# Substitutions in a minibinder against a Desulfarculaceae PPC domain protein

The starting design is a helical minibinder of 91 residues, modelled against a PPC domain-containing protein from Desulfarculaceae. Every structure and outcome described here comes from computation, and none is measured.

Target sequence: MKYSEAKLGRVFLVTIEDGERLPDAVEKFALEQKLTHGVVFMLGALQNGELVAGPDDPKANPVTILTTLVERPNDAMVMGTIFPDEAGHPVVHLHGAMATGERVSMGCLRLGVHVWEVAEVVVMELAGLKAVRRFDPEVGFSRLVPDPEG

Starting design: GESLADIDPKLLIELMEKANFNYEIQEALKDFYYDDLENADEFFEVLDEHGDDEIKKAFKKVFEKFSEDFDPNEILYEIAKFYLINRSGYV

A model of the two together, with the target as the first chain:
Amino acid sequence: MKYSEAKLGRVFLVTIEDGERLPDAVEKFALEQKLTHGVVFMLGALQNGELVAGPDDPKANPVTILTTLVERPNDAMVMGTIFPDEAGHPVVHLHGAMATGERVSMGCLRLGVHVWEVAEVVVMELAGLKAVRRFDPEVGFSRLVPDPEG
Amino acid sequence: GESLADIDPKLLIELMEKANFNYEIQEALKDFYYDDLENADEFFEVLDEHGDDEIKKAFKKVFEKFSEDFDPNEILYEIAKFYLINRSGYV
Repeated sequence: MKYSEAKLGRVFLVTIEDGERLPDAVEKFALEQKLTHGVVFMLGALQNGELVAGPDDPKANPVTILTTLVERPNDAMVMGTIFPDEAGHPVVHLHGAMATGERVSMGCLRLGVHVWEVAEVVVMELAGLKAVRRFDPEVGFSRLVPDPEG
Repeated sequence: GESLADIDPKLLIELMEKANFNYEIQEALKDFYYDDLENADEFFEVLDEHGDDEIKKAFKKVFEKFSEDFDPNEILYEIAKFYLINRSGYV
């Protein structure tokens, strides 16, 4: 286990409009607000995109992935984190669970999905962190480093 | 078909190490993936304007490796997809 302590910073209420793409809309907001560390909570409907839905071959290096299409509107709950890359730019990492009728899908939104009608978003800033997303060439993915100096 | 990451993942990892420090190149990869850039030539204009020598060399290496089997748009699509998959936290 590795950790670092934060304080609650600014808290934003955000609406994301019909047709806007996730995670990009939240990354753009974070960049505009100079917010590099945070937590995202979102309720809304999502359509027209692709979820990353876990590993296909977990023994591969880099790990290969499975995907699930989201074509029509699904009601969704989404949570995520915002941490900077090594250049200091906010990278938004969102996972969502969503449903259309009896079909339920879950996964990471990193490949893009679009808001249907509106999404209600709360962004909570984590103040006092130096945590960074560091690309790890040994595994071919970025890793969150909670305390890069310690 | 067959993904470039399945053929030579180490070459794509090397490219990612160089690209992770260049915001304009990262944004252009996203723009290409989402069809906000029309073709690979528009991306090359961004690369020429904003890339340092090491990033340009890394992209050239990938395109040279795959140019006999894939067109530039196919190669760039796979690079952009690899970037999007691997830039955030582990799956």

The binder's first helix lies against target Pro62, Phe135 and Pro137 and reaches Glu86. Its second helix runs past target His89 and Glu27 to Arg21 and Leu111. The fifth helix and the C-terminal tail meet target Ile65, His93, Arg110, Phe141 and Ser142, partly through backbone hydrogen bonds. Each mutant is built on the running best and compared with it.

## F21K/K81R

This mutant is superior by the score and becomes the running best. Binder Arg81, in the fifth helix, keeps the lysine's contact with target Leu111 and adds a salt bridge to Glu50, plausibly through its longer reach. In the first helix, Phe21 rests against target Glu86, whereas Lys21 has no steady partner here. The new bridge and the removal of an aromatic ring from beside an acid may both contribute.

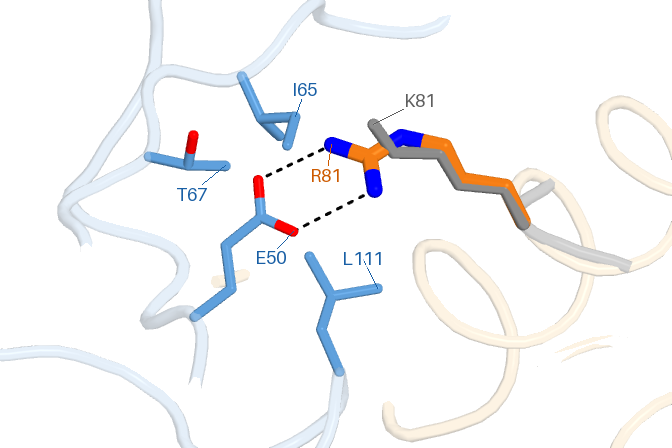
K81R is shown near target Glu50 and Leu111, with the old side chain gray, the new one orange and target residues blue. Only one of the repeated predictions is pictured each time, with dashes for its possible hydrogen bonds; the text goes by what most predictions agree on, which may be fewer bonds.

## N20K/Y23P

Computed binding is essentially unchanged, and the pair is not kept. Binder position 20 gives up contact with target Phe135 for a salt bridge to Glu86 and a backbone hydrogen bond to Ala87. Early in the second helix, binder Pro23 touches target His89, as the tyrosine does, and also Ala87. Gains and losses may cancel.

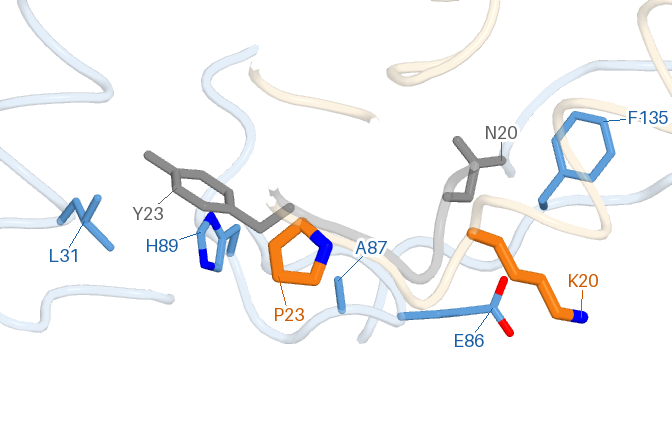
N20K and Y23P are shown with target Glu86, Ala87, His89 and Phe135.

## Y23H/R87L

Together these substitutions are predicted to be harmful and are dropped. Binder His23 stays against target His89 and adds a hydrogen bond to it. In the tail, Leu87 preserves the arginine's contacts with target Val91 and Ser142 but cannot form its salt bridge to target Glu27. That acid now lies close to the binder's own Glu27, suggesting repulsion.

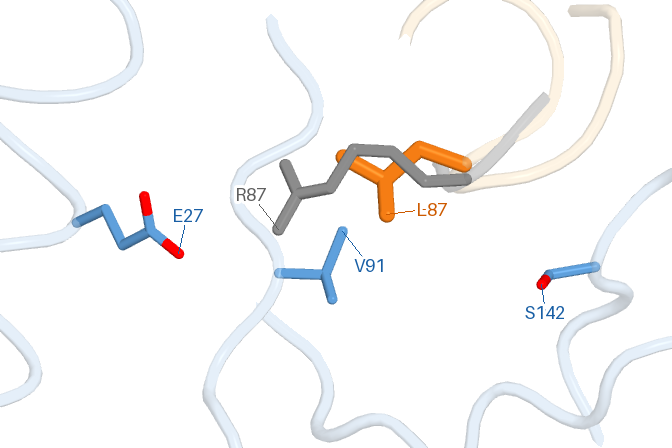
R87L is shown with target Glu27, Val91 and Ser142.

## E17W/Q26M

The pair is predicted to be harmless but brings no gain, so the running best stands. In the first helix, Trp17 meets the same target residues as the glutamate, Phe135 and Pro137, so the large ring finds no new partner. In the second helix, Gln26 only grazes target Asp85, and Met26 makes no lasting contact.

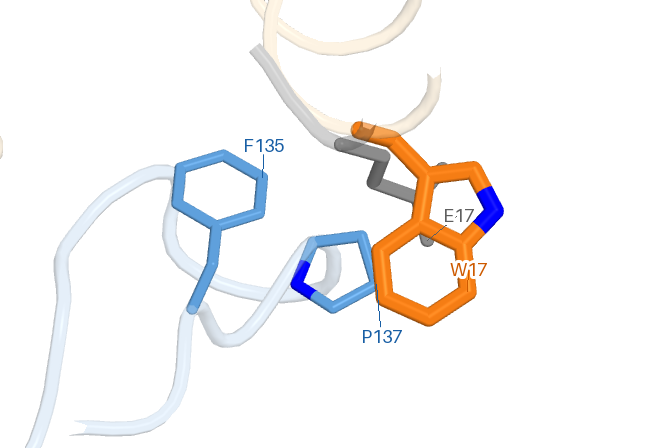
E17W is shown with target Phe135 and Pro137.

## E17I/G89S

This mutant is level with the running best by the score and is set aside. Binder Ile17 again lies against target Phe135 and Pro137. In the tail, Ser89 retains the glycine's backbone hydrogen bond to target Arg110 and adds one to Ser142, while neighbouring Ser88 loses its bond to target His93. The tail appears to trade one interaction for another.

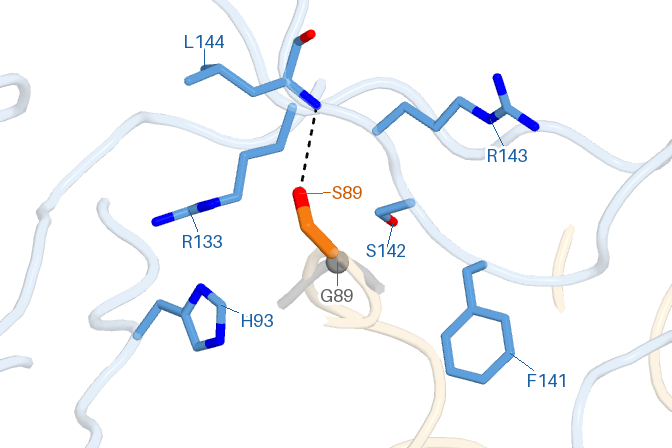
G89S is shown with target His93, Arg133, Phe141 and Ser142.

## D6Q/Y90A

Computed binding goes up, and both substitutions are carried forward. Near the binder's N-terminus, Asp6 brushes target Thr64, and Gln6 has no stable contact. In the tail, Ala90 loses the tyrosine's contact with target Val63 but keeps Phe141. Binder Gly89 gains a backbone hydrogen bond to target Ser142, and binder Val91 settles against target Gly54 and Pro55. The smaller residue may let the tail seat better, although its effect is not isolated.

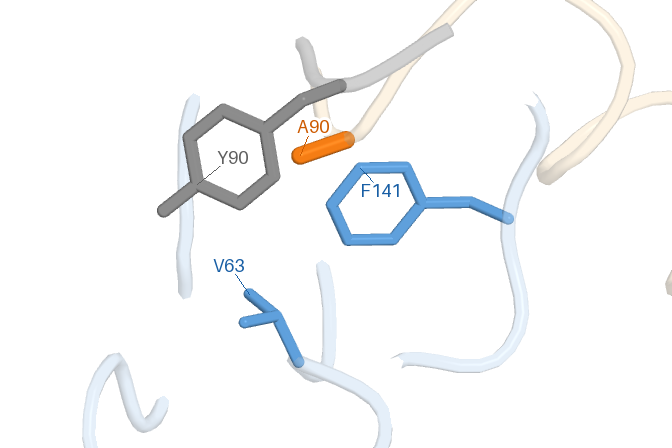
Y90A is shown with target Val63 and Phe141.

## I13N/F82Y

This pair is predicted to be helpful and enters the running best. In the first helix, Asn13 loses the isoleucine's contact with target Gly140 but stays on Phe135 and Pro137. It also hydrogen-bonds to the Pro137 backbone, which a hydrocarbon side chain cannot do. Binder Tyr82 sits on target Pro62, as the phenylalanine does. Elsewhere, binder Gln6 reaches target Thr64 and Gln26 bonds to target Asp85, while the Asp36 bridge to target Arg21 and the Gly89 bond to target Ser142 lapse. The asparagine's bond is one plausible source of the gain.

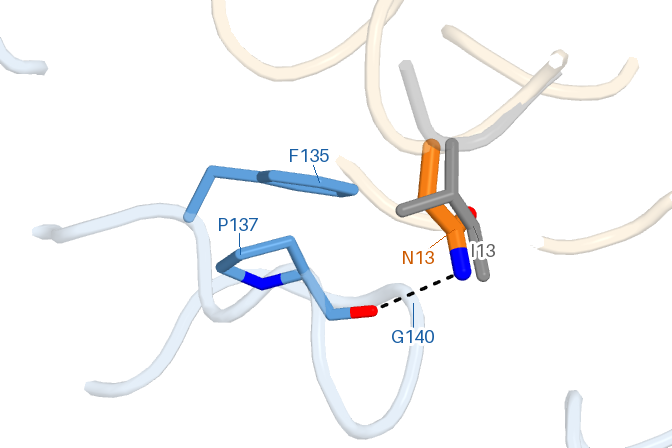
I13N is shown with target Phe135, Pro137 and Gly140.

## N20F/Y23A

The mutant is inferior by the score and is discarded. Binder Phe20 keeps the asparagine's contact with target Phe135 and adds a backbone hydrogen bond to Ala87. Binder Ala23, however, hardly reaches target His89, against which the tyrosine rests. Lost packing there could explain the decline, since proline, tolerated in N20K/Y23P, maintains that contact.

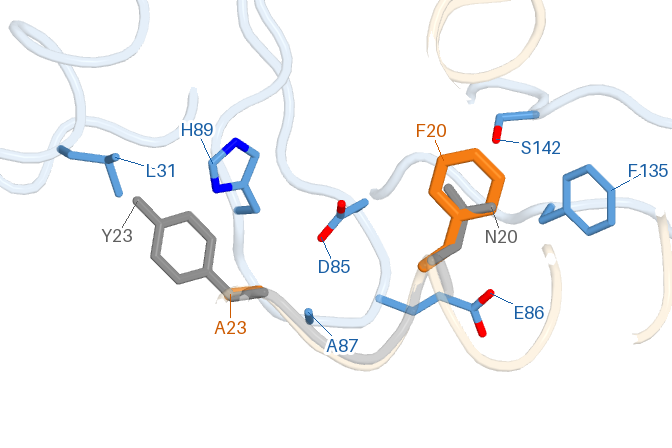
N20F and Y23A are shown with target Glu86, Ala87, His89 and Phe135.

## Q6E/K21A

Computed binding goes down, leaving the running best unchanged. Binder Glu6 makes only marginal contact with target Thr64. Binder Lys21, which in the running best lies against target Glu86, becomes an alanine that merely skims Ala87, and Gln26 loses its bond to target Asp85. Removing a positive charge from beside this acidic stretch is a possible cause.

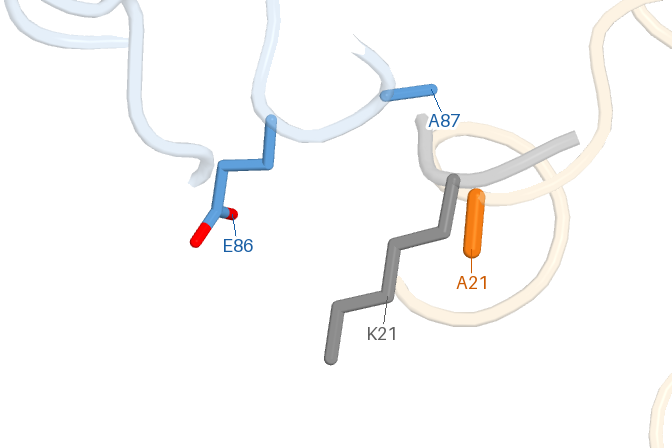
K21A is shown with target Glu86 and Ala87.

## E17D/D36N

These substitutions are predicted to be neutral and are not adopted. Binder Asp17 still touches target Phe135, though its charge now sits near target Glu86. In the loop after the second helix, Asp36 is only loosely associated with target Arg21, and Asn36 has no regular partner. Neither original side chain seems essential.

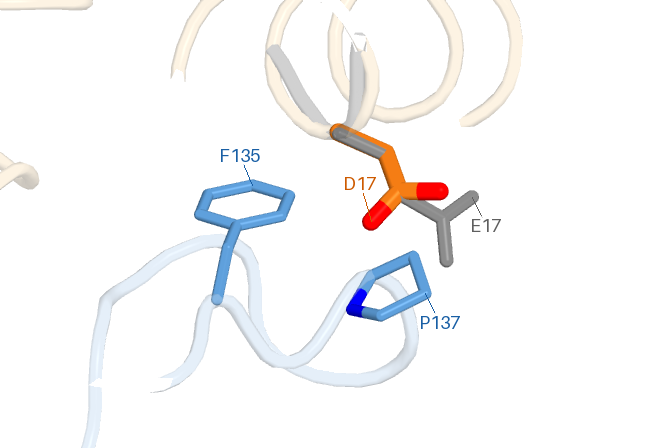
E17D is shown with target Phe135 and Pro137.

## K21H/K30S

Computed binding falls sharply, and neither substitution is kept. Binder His21 remains against target Glu86 but, being mostly uncharged, probably complements it less well than lysine. In the second helix, Ser30 loses the lysine's salt bridge to target Glu27 and only grazes Asp24. Both changes take positive charge away from acidic target residues, which may account for the size of the drop.

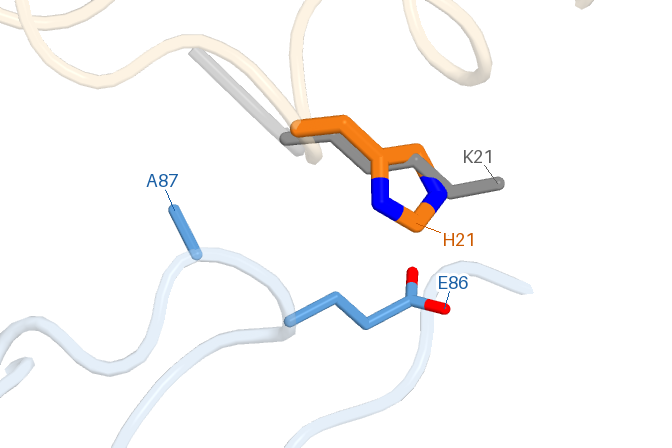
K21H is shown with target Glu86 and Ala87.

## R87L/A90R

This mutant is far inferior by the score and is rejected. Binder Leu87 still touches target Val91 but loses both the bridge to target Glu27 and the backbone bond to Ser142, and the two Glu27 residues again approach each other. Binder Arg90 adds target Val63 to the Phe141 contact, placing a bulky, charged group on a nonpolar patch. An arginine at this position evidently does not make up for the other changes.

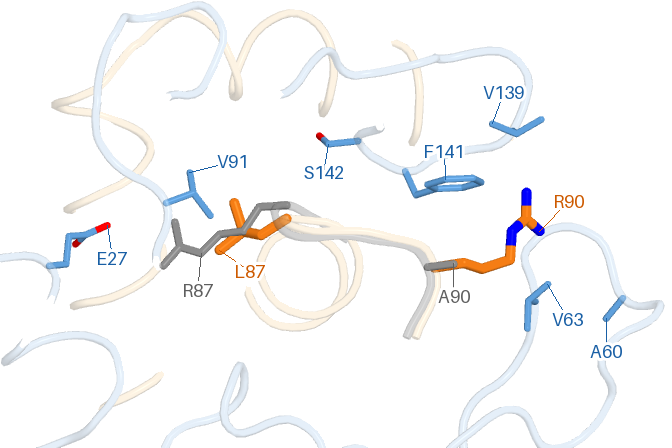
R87L and A90R are shown with target Glu27, Val63, Val91, Phe141 and Ser142.

## Y23F/Q26H

The pair is predicted to be harmful, so the running best stands. Binder Phe23 keeps the contact with target His89, while His26 preserves the hydrogen bond to target Asp85 and also touches His89. These local contacts do not explain the result. Farther along the helix, binder Tyr34 loses its hydrogen bonds to the backbone of target Leu111 and Gly112, which may matter more.

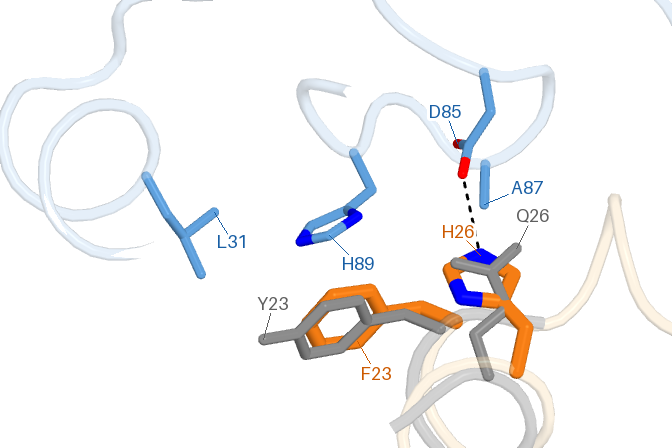
Y23F and Q26H are shown with target Asp85, Ala87 and His89.

## Y34K/I85F

Computed binding goes down steeply, and the mutant is abandoned. Binder Tyr34 lies against target Arg21, Leu111 and Gly112 and hydrogen-bonds to the backbone of the latter two. Lys34 keeps only the Arg21 contact and forms a salt bridge to target Asp24. Binder Phe85 retains the isoleucine's contacts with target Ile65 and Arg110, though Ser88 loses its bond to target His93. The new bridge is probably a poor substitute for a ring that both packs and hydrogen-bonds.

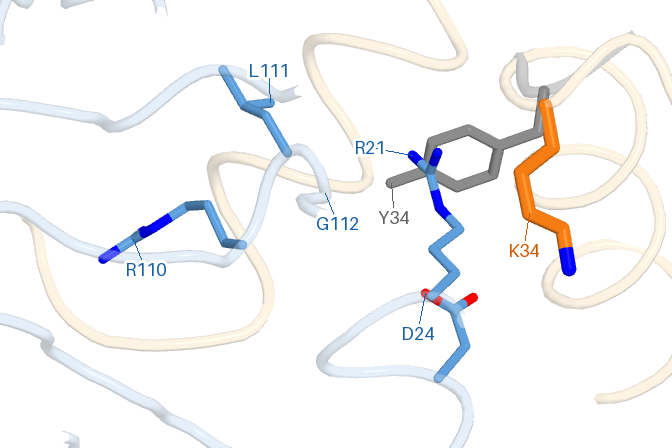
Y34K is shown with target Arg21, Asp24, Leu111 and Gly112.

## R87E/V91R

These substitutions are predicted to be very harmful and are not retained. Binder Glu87 replaces the salt bridge to target Glu27 with a like-charge approach and loses the backbone bond to Ser142. At the binder's C-terminus, Arg91 touches target Val52 but gives up the valine's contacts with Gly54, Pro55 and Arg110. Charge repulsion and a displaced tail are both plausible costs.

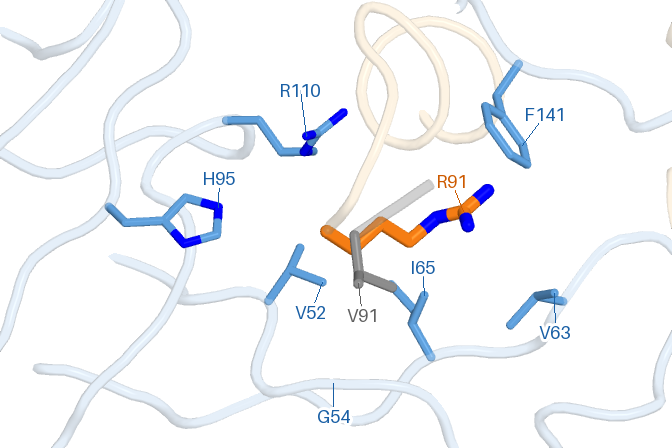
V91R is shown with target Val52, Gly54 and Arg110.

## P9E/R87I

By the score, this mutant is markedly inferior, and it is dropped. In the first helix, Glu9 keeps the proline's contact with target Pro62 and adds a hydrogen bond to Asn61. Binder Ile87 retains contact with target Val91 and Ser142, but the bridge to target Glu27 disappears and the binder's Glu27 again lies near that acid. As with leucine, nonpolar packing seems unable to replace arginine, though Glu9 may share the cost.

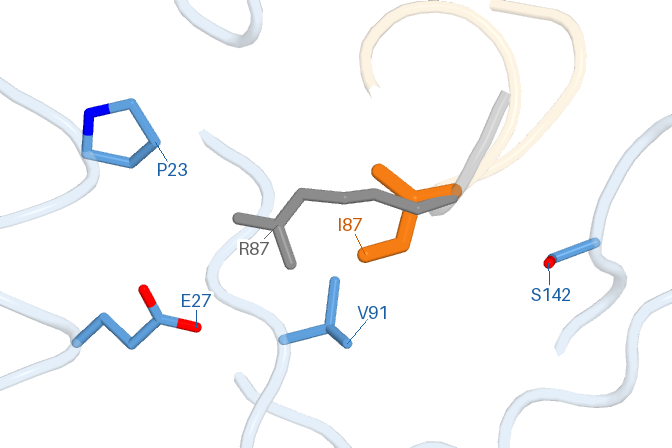
R87I is shown with target Glu27, Val91 and Ser142.

## R87K/V91I

Computed binding goes down, and the running best is retained. Binder Lys87 preserves the salt bridge to target Glu27 but loses the contact with target Val91 and the backbone bond to Ser142. Binder Ile91 extends the valine's packing to target Val52 and Ile65, yet loses its backbone bond to Arg110. Charge alone may be insufficient at position 87, or the larger terminal residue may shift the tail.

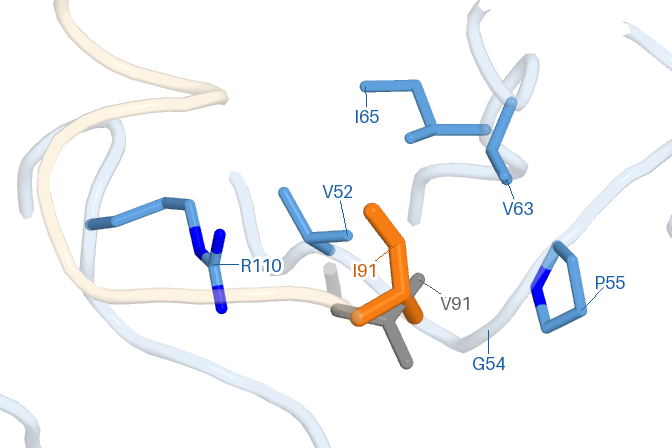
V91I is shown with target Val52, Gly54, Pro55, Ile65 and Arg110.

## The final design and what the target wants

The overall best design carries D6Q/I13N/F21K/K81R/F82Y/Y90A. It is far superior to the start by the score, and its interface is predicted with confidence.

Final design: GESLAQIDPKLLNELMEKANKNYEIQEALKDFYYDDLENADEFFEVLDEHGDDEIKKAFKKVFEKFSEDFDPNEILYEIARYYLINRSGAV

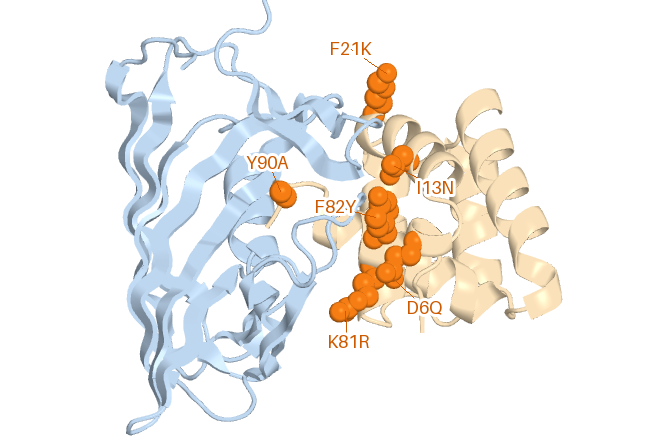
The final complex is shown with the target pale blue, the binder pale orange and the substituted side chains as orange spheres.

Because every mutant changes two residues, preferences at single positions remain inferences. The predictions favor positive binder residues facing the target's acids: Arg87 and Lys30 at Glu27, Arg81 at Glu50, and Lys21 beside Glu86. Arg87 has the most support, since every mutant replacing it fares worse, even with lysine.

They also favor binder Tyr34 against target Leu111 and Gly112, a side chain at position 23 that reaches target His89, and Asn13 bonded to the backbone of target Pro137. A compact tail ending in Ala90 and Val91 appears to suit the surface around target Phe141, Gly54 and Pro55, with backbone hydrogen bonds to Arg110, His93 and Ser142 holding the C-terminal segment. Binder position 17 tolerates varied side chains.

The changes to avoid, on these predictions, are neutral or acidic replacements for the basic residues, loss of the tyrosine at position 34, and bulky, charged side chains at positions 90 and 91.